# Mutating an antibody Fv against a PadR family regulator

The target was a PadR family transcriptional regulator from Herbiconiux.

Target sequence: MEPLQRVTPPTVDVLALLLESAGPAFGLDIMKRSGRPSGTVYPILERLERQGWITSEWEEHTDTQLRRRRLYTFTPEGAAAARALLAAHPRP

Starting Fv, numbered sequentially along each chain: VH: EVQLQQSGAELVKPGASVKLSCTASGFTGNLPHIHWVKQRPEQGLEWIGRINLNSGITKYDPKFQGKATITADTSSNAAYLQLSSLTSEDTAVYFCARGIIYLEYWGQGTLVTVSS VL: DIVLTQSPASLAVSLGQRATISCRASESLILDDLNVLHWYQQKPGQPPKLLIYRASDLASGIPTRFSGSGSRTDFTLTINPVEADDVATYYCQQLVSSSLAFGGGTKLEIK

The two are predicted to dock like this:
């Protein structure tokens, strides 16, 4: 797992929302709850996954093929790092 | 420099199995997803499947179920493609590619030739 | 499964002119408000190279004469102006769901 080089408010918001989730979180829900555009949130999620903070998989297919979503979860190292980072950068 | 290095060309007999490798170098983080892609001579690209190296979860195109097995070794930053019960239809170049939603890094490809 | 249909299968264009390549999906390619449709260039003997991701975003190091447009099910790759170096086969790719698919390819030639 790689540490973040820069901690921005959007990144803190994404990490906080991921920690607040009881288990895997949908990228669309993080976008809606953060109030930030997809062009901001998804690059953050992609970077976090590349750096080993989180991992993602596709929601298992059910009856609707038009509503496909990605589930994001922390790695153990990522969760610990996110908790430490949020202690240093509290949200309002 | 980000690179995906693939194992060398294979000449194999029908009915045999082969195991191809793809090793990542120059990455500063984990290798989250590795995909395998088949291309027969003068033909298009066919997705075989992927492995998520963080979770170990694999996904295959149904066409390759039972033909292909994708594994990984995170300690060596390597992914593997095993092809079983080879036939002439398996003669192709096999690429590995790294990406999550889009495939931004590609290996050089490994030629597998199935010949009697 | 999502089918990607590329047209035309081959295309001959004069140097300096515009090339237009179409990719049509059997289902919407929207994932979380993003169009998950990508374009690749492949020259003979080489691996594919990412050109455009998320329908319209230019990959690093790709000239601005390449552009992508479209939404949901109908997507277009435009090369303007066409140069000799653009002789290649072009593929669209989706990963809106768990299974990845490529289009059948469009071979670009200089006439």
């Amino acid at each position: 797992m790689e540490p973040l080089q820069r901690v921005t408010p959007p990144t803190v918001d994404v990490l906080a929302l991921l920690l607040e989730s009881a288990g895997p979180a949908f990228g669309l829900d993080i976008m809606k709850r953060s109030g930030r555009p997809s062009g901001t949130v998804y690059p953050i999620l992609e970077r976090l996954e590349r750096q080993g903070w989180i991992t993602s998989e596709w929601e298992e297919h059910t009856d609707t093929q038009l509503r496909r979503r990605r589930l994001y979860t922390f790695t153990p190292e990522g969760a610990a790092a996110a908790r430490a980072l949020l202690a240093a950068h509290p949200r309002p | 420099e980000v690179q995906l290095q693939q194992s060398g060309a294979e000449l194999v007999k029908p009915g045999a199995s082969v195991k191809l490798s793809c090793t990542a170098s120059g990455f500063t983080g984990n290798l989250p997803h590795i995909h395998w892609v088949k291309q027969r001579p003068e033909q298009g690209l066919e997705w075989i499947g992927r492995i998520n190296l963080n979770s170990g979860i694999t996904k295959y195109d149904p066409k390759f179920q039972g033909k292909a097995t994708i594994t990984a070794d995170t300690s060596s930053n390597a992914a593997y493609l095993q092809l079983s019960s080879l036939t002439s239809e398996d003669t192709a170049v096999y690429f590995c590619a790294r990406g999550i939603i889009y495939l931004e890094y590609w290996g050089q490809g490994t030629l597998v030739t199935v010949s009697s | 499964d999502i089918v990607l249909t590329q047209s035309p299968a081959s295309l001959a264009v004069s140097l300096g002119q515009r090339a237009t390549i179409s990719c049509r999906a059997s289902e919407s390619l929207i994932l979380d408000d993003l169009n998950v449709l990508h374009w690749y260039q492949q020259k003979p003997g080489q691996p594919p190279k990412l050109l455009i991701y998320r329908a319209s975003d230019l990959a690093s190091g790709i000239p601005t004469r390449f552009s992508g447009s479209g939404s949901r099910t109908d997507f277009t790759l435009t090369i303007n102006p066409v140069e000799a170096d653009d002789v290649a086969t072009y593929y669209c790719q989706q990963l809106v769901s768990s299974s990845l698919a490529f289009g059948g390819g469009t071979k670009l030639e200089i006439k």

All structures and binding effects described here were predicted by computation rather than measured.

## The loops facing target E49, T55 and W58

The first candidate combined heavy-chain N54G with light-chain D32E and S97N. N54 had rested against target T55, D32 against target L28 and Y42 (hydrogen-bonding to the tyrosine), and S97 against target R68. The modelled interaction got weaker. No reliable placement emerged, so no one mutation could be blamed.

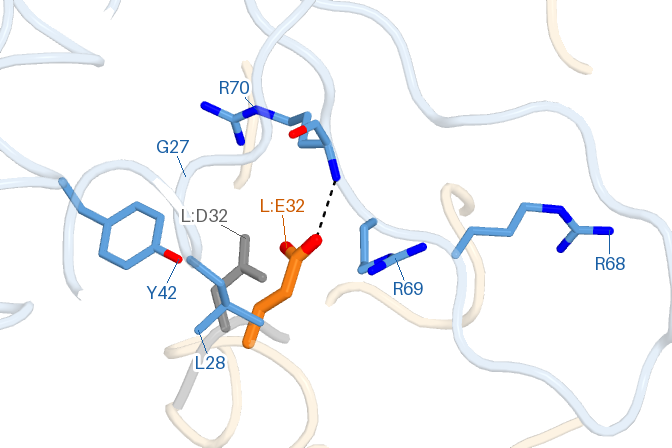
Light-chain D32E near target L28, Y42 and R70, with old side chains gray, new ones orange and target residues blue. Dashes in these pictures mark polar contacts in a single prediction; the description keeps to bonds found in a majority of the models.

Next came heavy-chain P32N and I100T, with light-chain S97N. P32 had grazed target E49, I100 had leaned on it, and S97 had met target R68. The modelled interaction strengthened, making this the working design. N32 hydrogen-bonded to E49's backbone, T100 stayed against E49, and N97's backbone bonded to target W58. Heavy-chain R98 and Y102 also gained hydrogen bonds. Polar neighbours plausibly suited the exposed glutamate, though the mutations shared the credit.

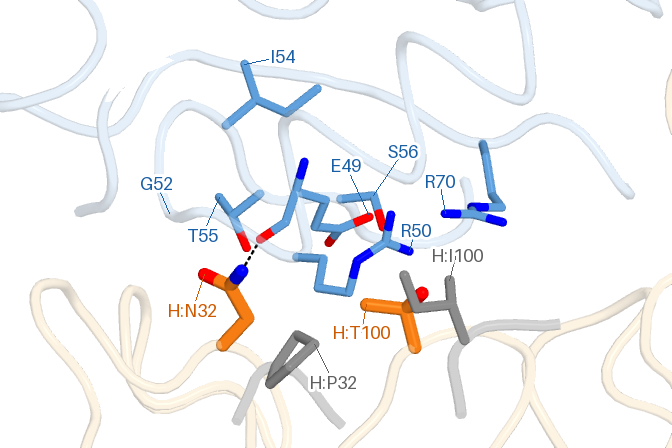
Heavy-chain P32N and I100T around target E49, I54 and T55.

Heavy-chain T100D and light-chain L95Y replaced residues lying against target E49 and W58, respectively. The modelled interaction was essentially unchanged, and the working design stayed. Y95 added a hydrogen bond to W58, while D100 put negative charge beside E49; the two effects may have cancelled.

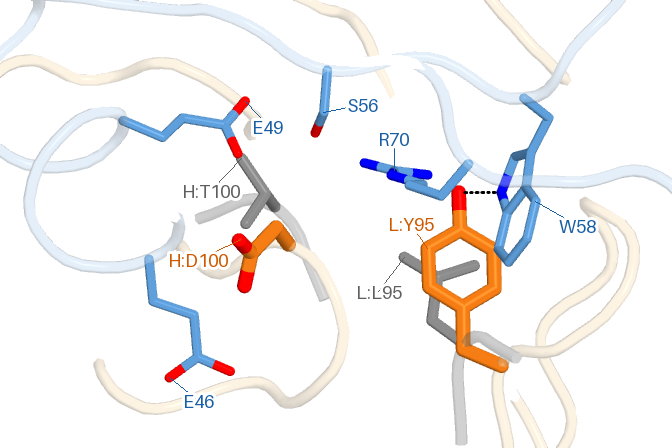
Heavy-chain T100D and light-chain L95Y near target E49 and W58.

Heavy-chain Y102P was tried with light-chain D32T and L95P. Y102 had hydrogen-bonded to target E46, D32 to target Y42, and L95 had touched target W58. The result was a much weaker modelled interaction, without a dependable pose. Prolines might have distorted both CDR3 loops, and threonine lacked D32's charge.

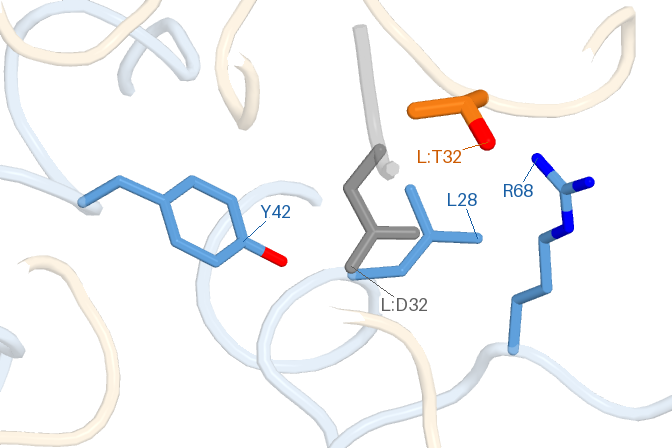
Light-chain D32T overlaid on the earlier pose, near target L28, Y42 and R68.

## The arginine-bearing target loop and the E46 helix

Light-chain L29R and I30T altered CDR-L1, where L29 had no consistent target contact and I30 only brushed target R68. The modelled interaction weakened sharply, and the Fv could not be reliably placed. Such sparse contacts did not explain this; perhaps these hydrophobic residues supported the loop's shape.

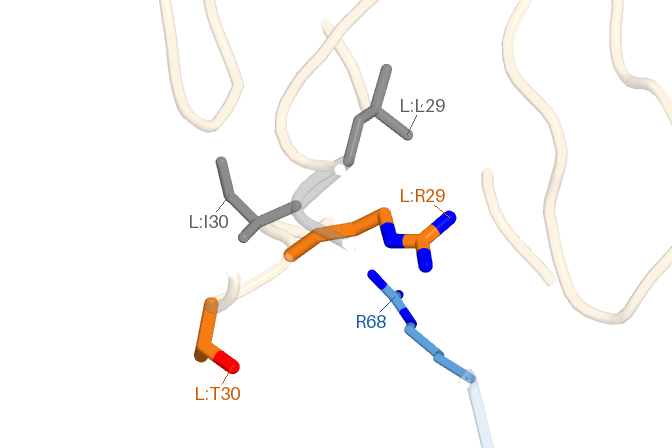
Light-chain L29R and I30T overlaid on the earlier pose, near target R68.

Heavy-chain I101Q changed a CDR-H3 residue nestled against target W58 and R70. The modelled interaction held about level, and the mutation was not kept. Glutamine only skimmed both residues, while light-chain contacts moved from target R68 toward R67. Isoleucine's packing was apparently dispensable.

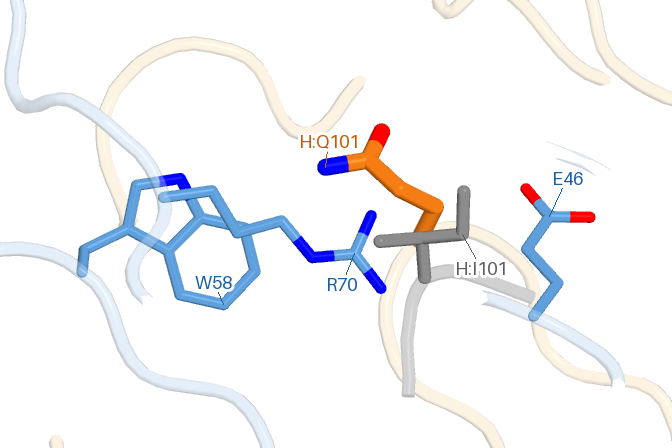
Heavy-chain I101Q among target E46, W58 and R70.

Another candidate paired heavy-chain I57K and E104S. I57 had lain against target E57, and E104 had formed a salt bridge with target R50. This made the modelled interaction far weaker, leaving the pose uncertain. Losing the salt bridge was a plausible cause, but the lysine could also have contributed.

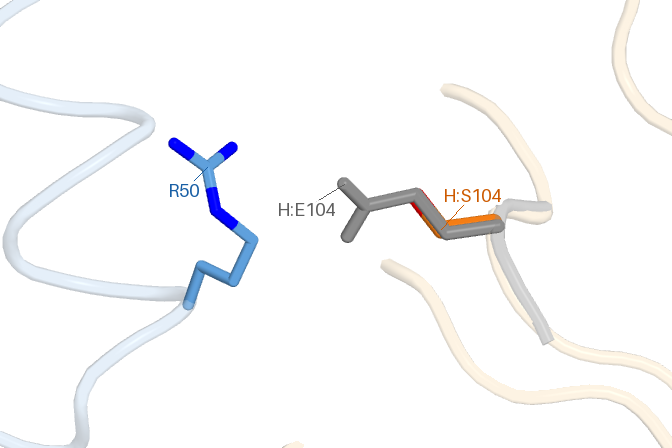
Heavy-chain E104S overlaid on the earlier pose, beside target R50.

Light-chain L34N and R54T replaced a leucine touching target S38 and Y42 and an arginine paired with target E46. The modelled interaction became much weaker. No trustworthy complex was predicted, possibly because hydrophobic packing and charge pairing along the same helix were removed together.

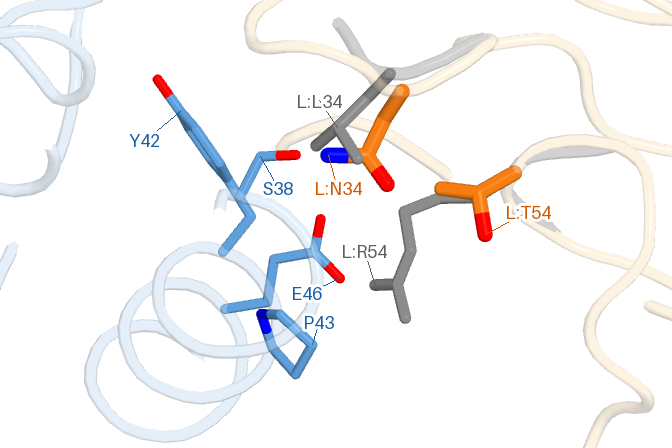
Light-chain L34N and R54T overlaid on the earlier pose, along target S38, Y42, P43 and E46.

Light-chain E27W exchanged the salt-bridge partner of target R68 for an aromatic ring. A weaker modelled interaction followed. Tryptophan settled against target Q65, and light-chain S28 and V96 lost their R68 contacts. An acid probably suited this arginine-rich loop better, although the R68 bridge itself had disappeared without penalty in other candidates.

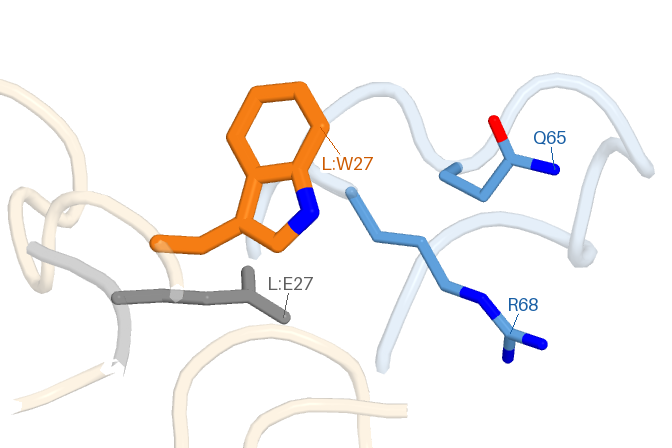
Light-chain E27W near target Q65 and R68.

Light-chain R54Q changed only the CDR-L2 arginine bridging to target E46. The modelled interaction was far weaker, with no reliable pose. Glutamine could hydrogen-bond but was shorter and neutral, suggesting that arginine's charge and reach mattered.

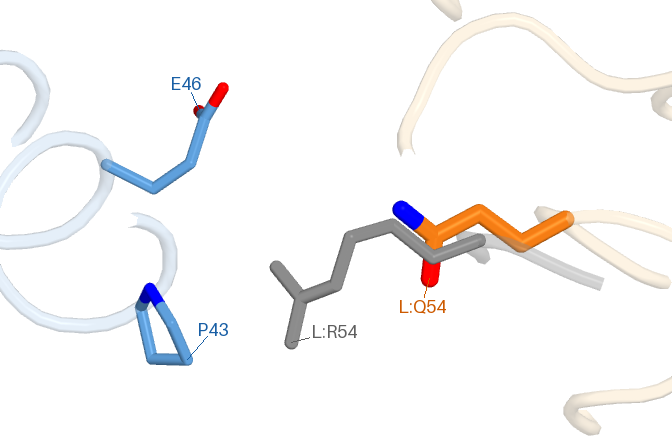
Light-chain R54Q beside target P43 and E46.

## The target strand and the Y42 patch

Heavy-chain R50W came with light-chain L34Y. R50 had paired with target E57 and touched W58, while L34 had contacted target S38 and Y42. The modelled interaction weakened greatly, and placement was again uncertain. Either bulky ring might have crowded the interface.

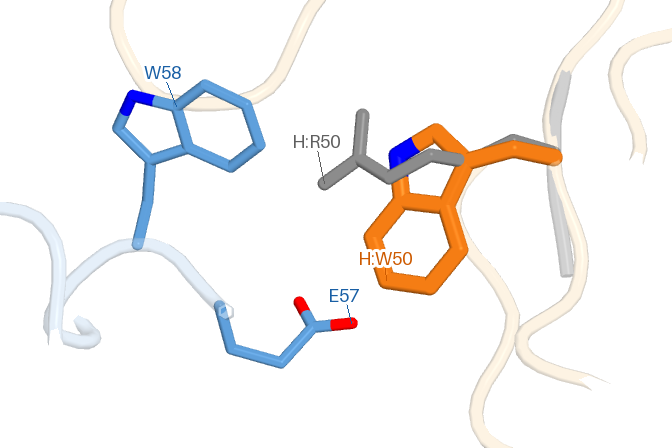
Heavy-chain R50W overlaid on the earlier pose, near target E57 and W58.

Light-chain D32M replaced the aspartate that sat against target L28 and Y42 and hydrogen-bonded to the latter. The candidate had a much weaker modelled interaction and no dependable pose. As with threonine, the missing carboxylate was a likely reason.

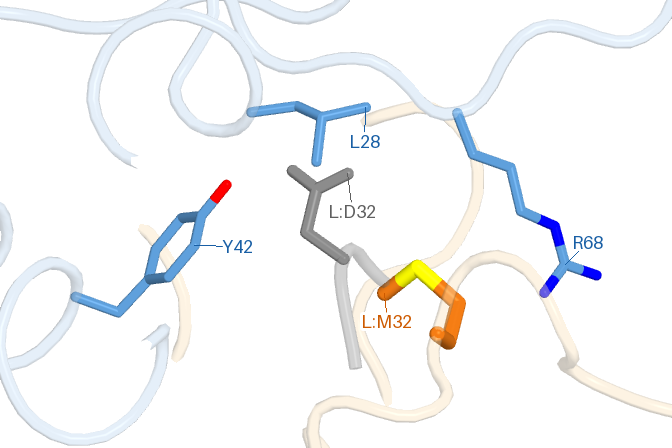
Light-chain D32M overlaid on the earlier pose, near target L28, Y42 and R68.

Heavy-chain T28M, N32D and T100A were tested together. T28 had touched target E2, and the other two had contacted target E49, N32 through a hydrogen bond to its backbone. The modelled interaction got weaker. The pose shifted, M28 and A100 made only glancing contacts, and D32 brought like charge close to E49. Repulsion and looser packing could both have contributed.

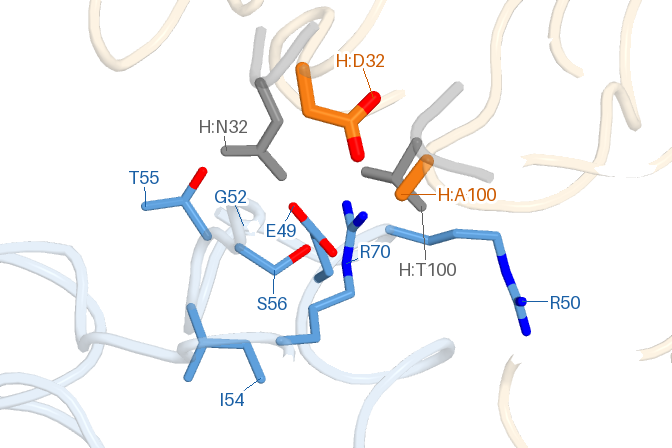
Heavy-chain N32D and T100A around target E49, T55 and S56.

## The surface around target E46 and R70

Heavy-chain I101F was combined with light-chain V36R. I101 had contacted target W58 and R70, whereas V36 had no steady partner. The modelled interaction grew stronger, and this became the working design. F101 reached target E46 as well as W58 and R70, and R36 formed a salt bridge with E46. Fuller packing and the added charge pair apparently outweighed losses that included the bridge from heavy-chain R50 to target E57. Neither mutation was tested alone.

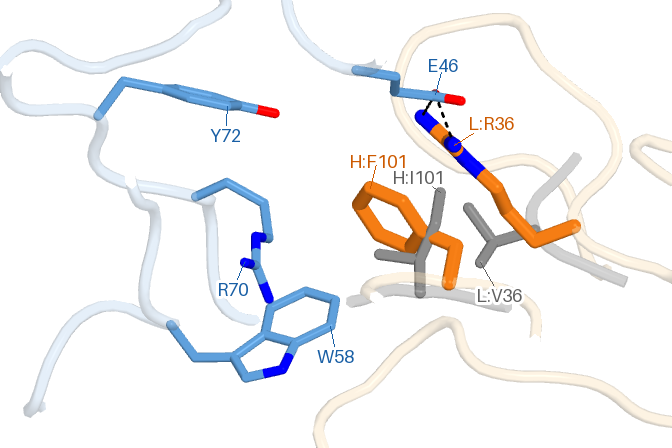
Heavy-chain I101F and light-chain V36R among target E46, W58, R70 and Y72.

Light-chain D32E was then tried by itself, with D32 now simply resting against target Y42. The modelled interaction strengthened, and the mutation joined the working design. Glutamate contacted target Y42, R70 and Y72 and hydrogen-bonded to Y72, probably because its extra methylene extended the carboxylate's reach. The first candidate had carried this mutation too, so its weaker prediction may have reflected the accompanying mutations or the different background.

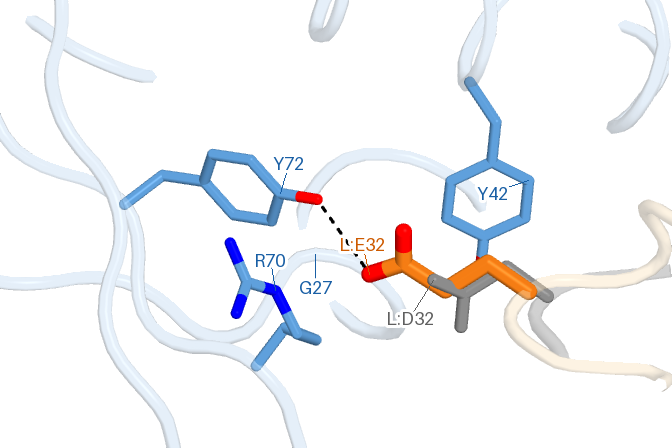
Light-chain D32E near target Y42, R70 and Y72.

## The CDR1 loops

Light-chain I30R replaced an isoleucine that now just grazed target R67. The modelled interaction became far weaker. The pose shifted, R30 found no steady partner, and light-chain E32 and L34 lost contact with target R70 and P43, respectively. Together with the candidate carrying I30T, this suggested that isoleucine helped hold CDR-L1 in shape.

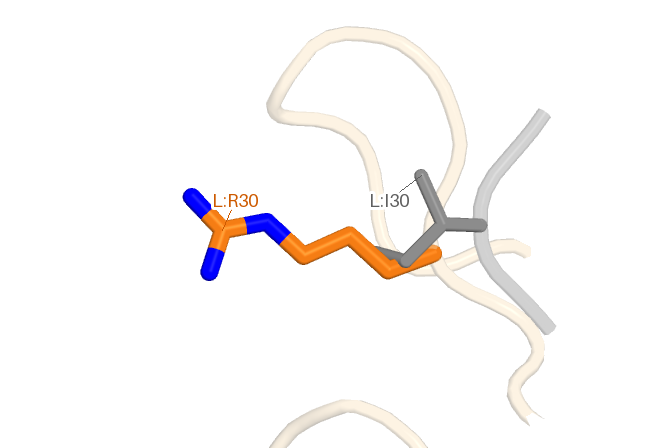
Light-chain I30R with the old binder overlaid on the new pose and no target residue close enough to draw.

Heavy-chain N32P restored the starting proline, replacing an asparagine now hydrogen-bonded to target E49, T55 and the I54 backbone. A much weaker modelled interaction resulted. Proline only brushed T55, and heavy-chain H33 lost its bond to E49. This isolated change supported the asparagine's importance, probably as the centre of a hydrogen-bond network.

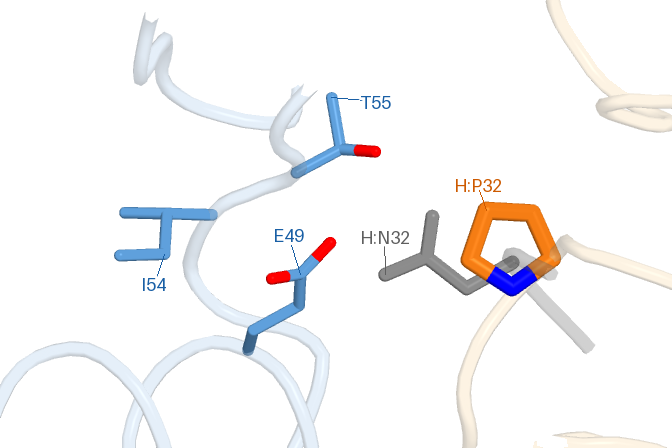
Heavy-chain N32P near target E49, I54 and T55.

## What this target wants from a binder

The best design overall carried heavy-chain P32N, I100T and I101F with light-chain D32E, V36R and S97N. Its modelled interaction was far stronger than the starting Fv's, and its interface was predicted with confidence.

Final sequence: VH: EVQLQQSGAELVKPGASVKLSCTASGFTGNLNHIHWVKQRPEQGLEWIGRINLNSGITKYDPKFQGKATITADTSSNAAYLQLSSLTSEDTAVYFCARGTFYLEYWGQGTLVTVSS VL: DIVLTQSPASLAVSLGQRATISCRASESLILEDLNRLHWYQQKPGQPPKLLIYRASDLASGIPTRFSGSGSRTDFTLTINPVEADDVATYYCQQLVNSSLAFGGGTKLEIK

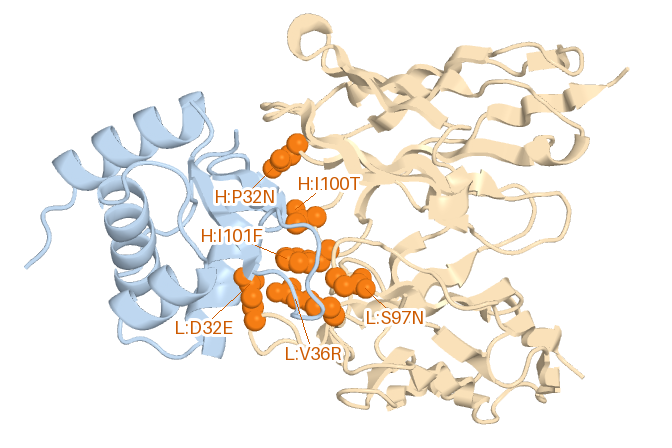
The final complex, with the target pale blue, the binder pale orange and side chains differing from the start as orange spheres.

The predictions most clearly favored a neutral amide at heavy-chain 32 for target E49 and T55, arginine at light-chain 54 for target E46, and glutamate at light-chain 32 for target Y42, R70 and Y72. Phenylalanine at heavy-chain 101 and arginine at light-chain 36 were favored as a pair around E46. They also favored keeping light-chain I30 hydrophobic and light-chain E27 acidic beside the target's arginine-rich loop.

Support was less direct for heavy-chain T100 beside target E49, heavy-chain E104 opposite target R50, and light-chain L34 against target Y42, since these changed only in combinations. The predictions argued against removing the charges at light-chain 32 or 54, putting an acid or proline at heavy-chain 32, and introducing arginine at light-chain 30, where little direct contact did not mean freedom to mutate.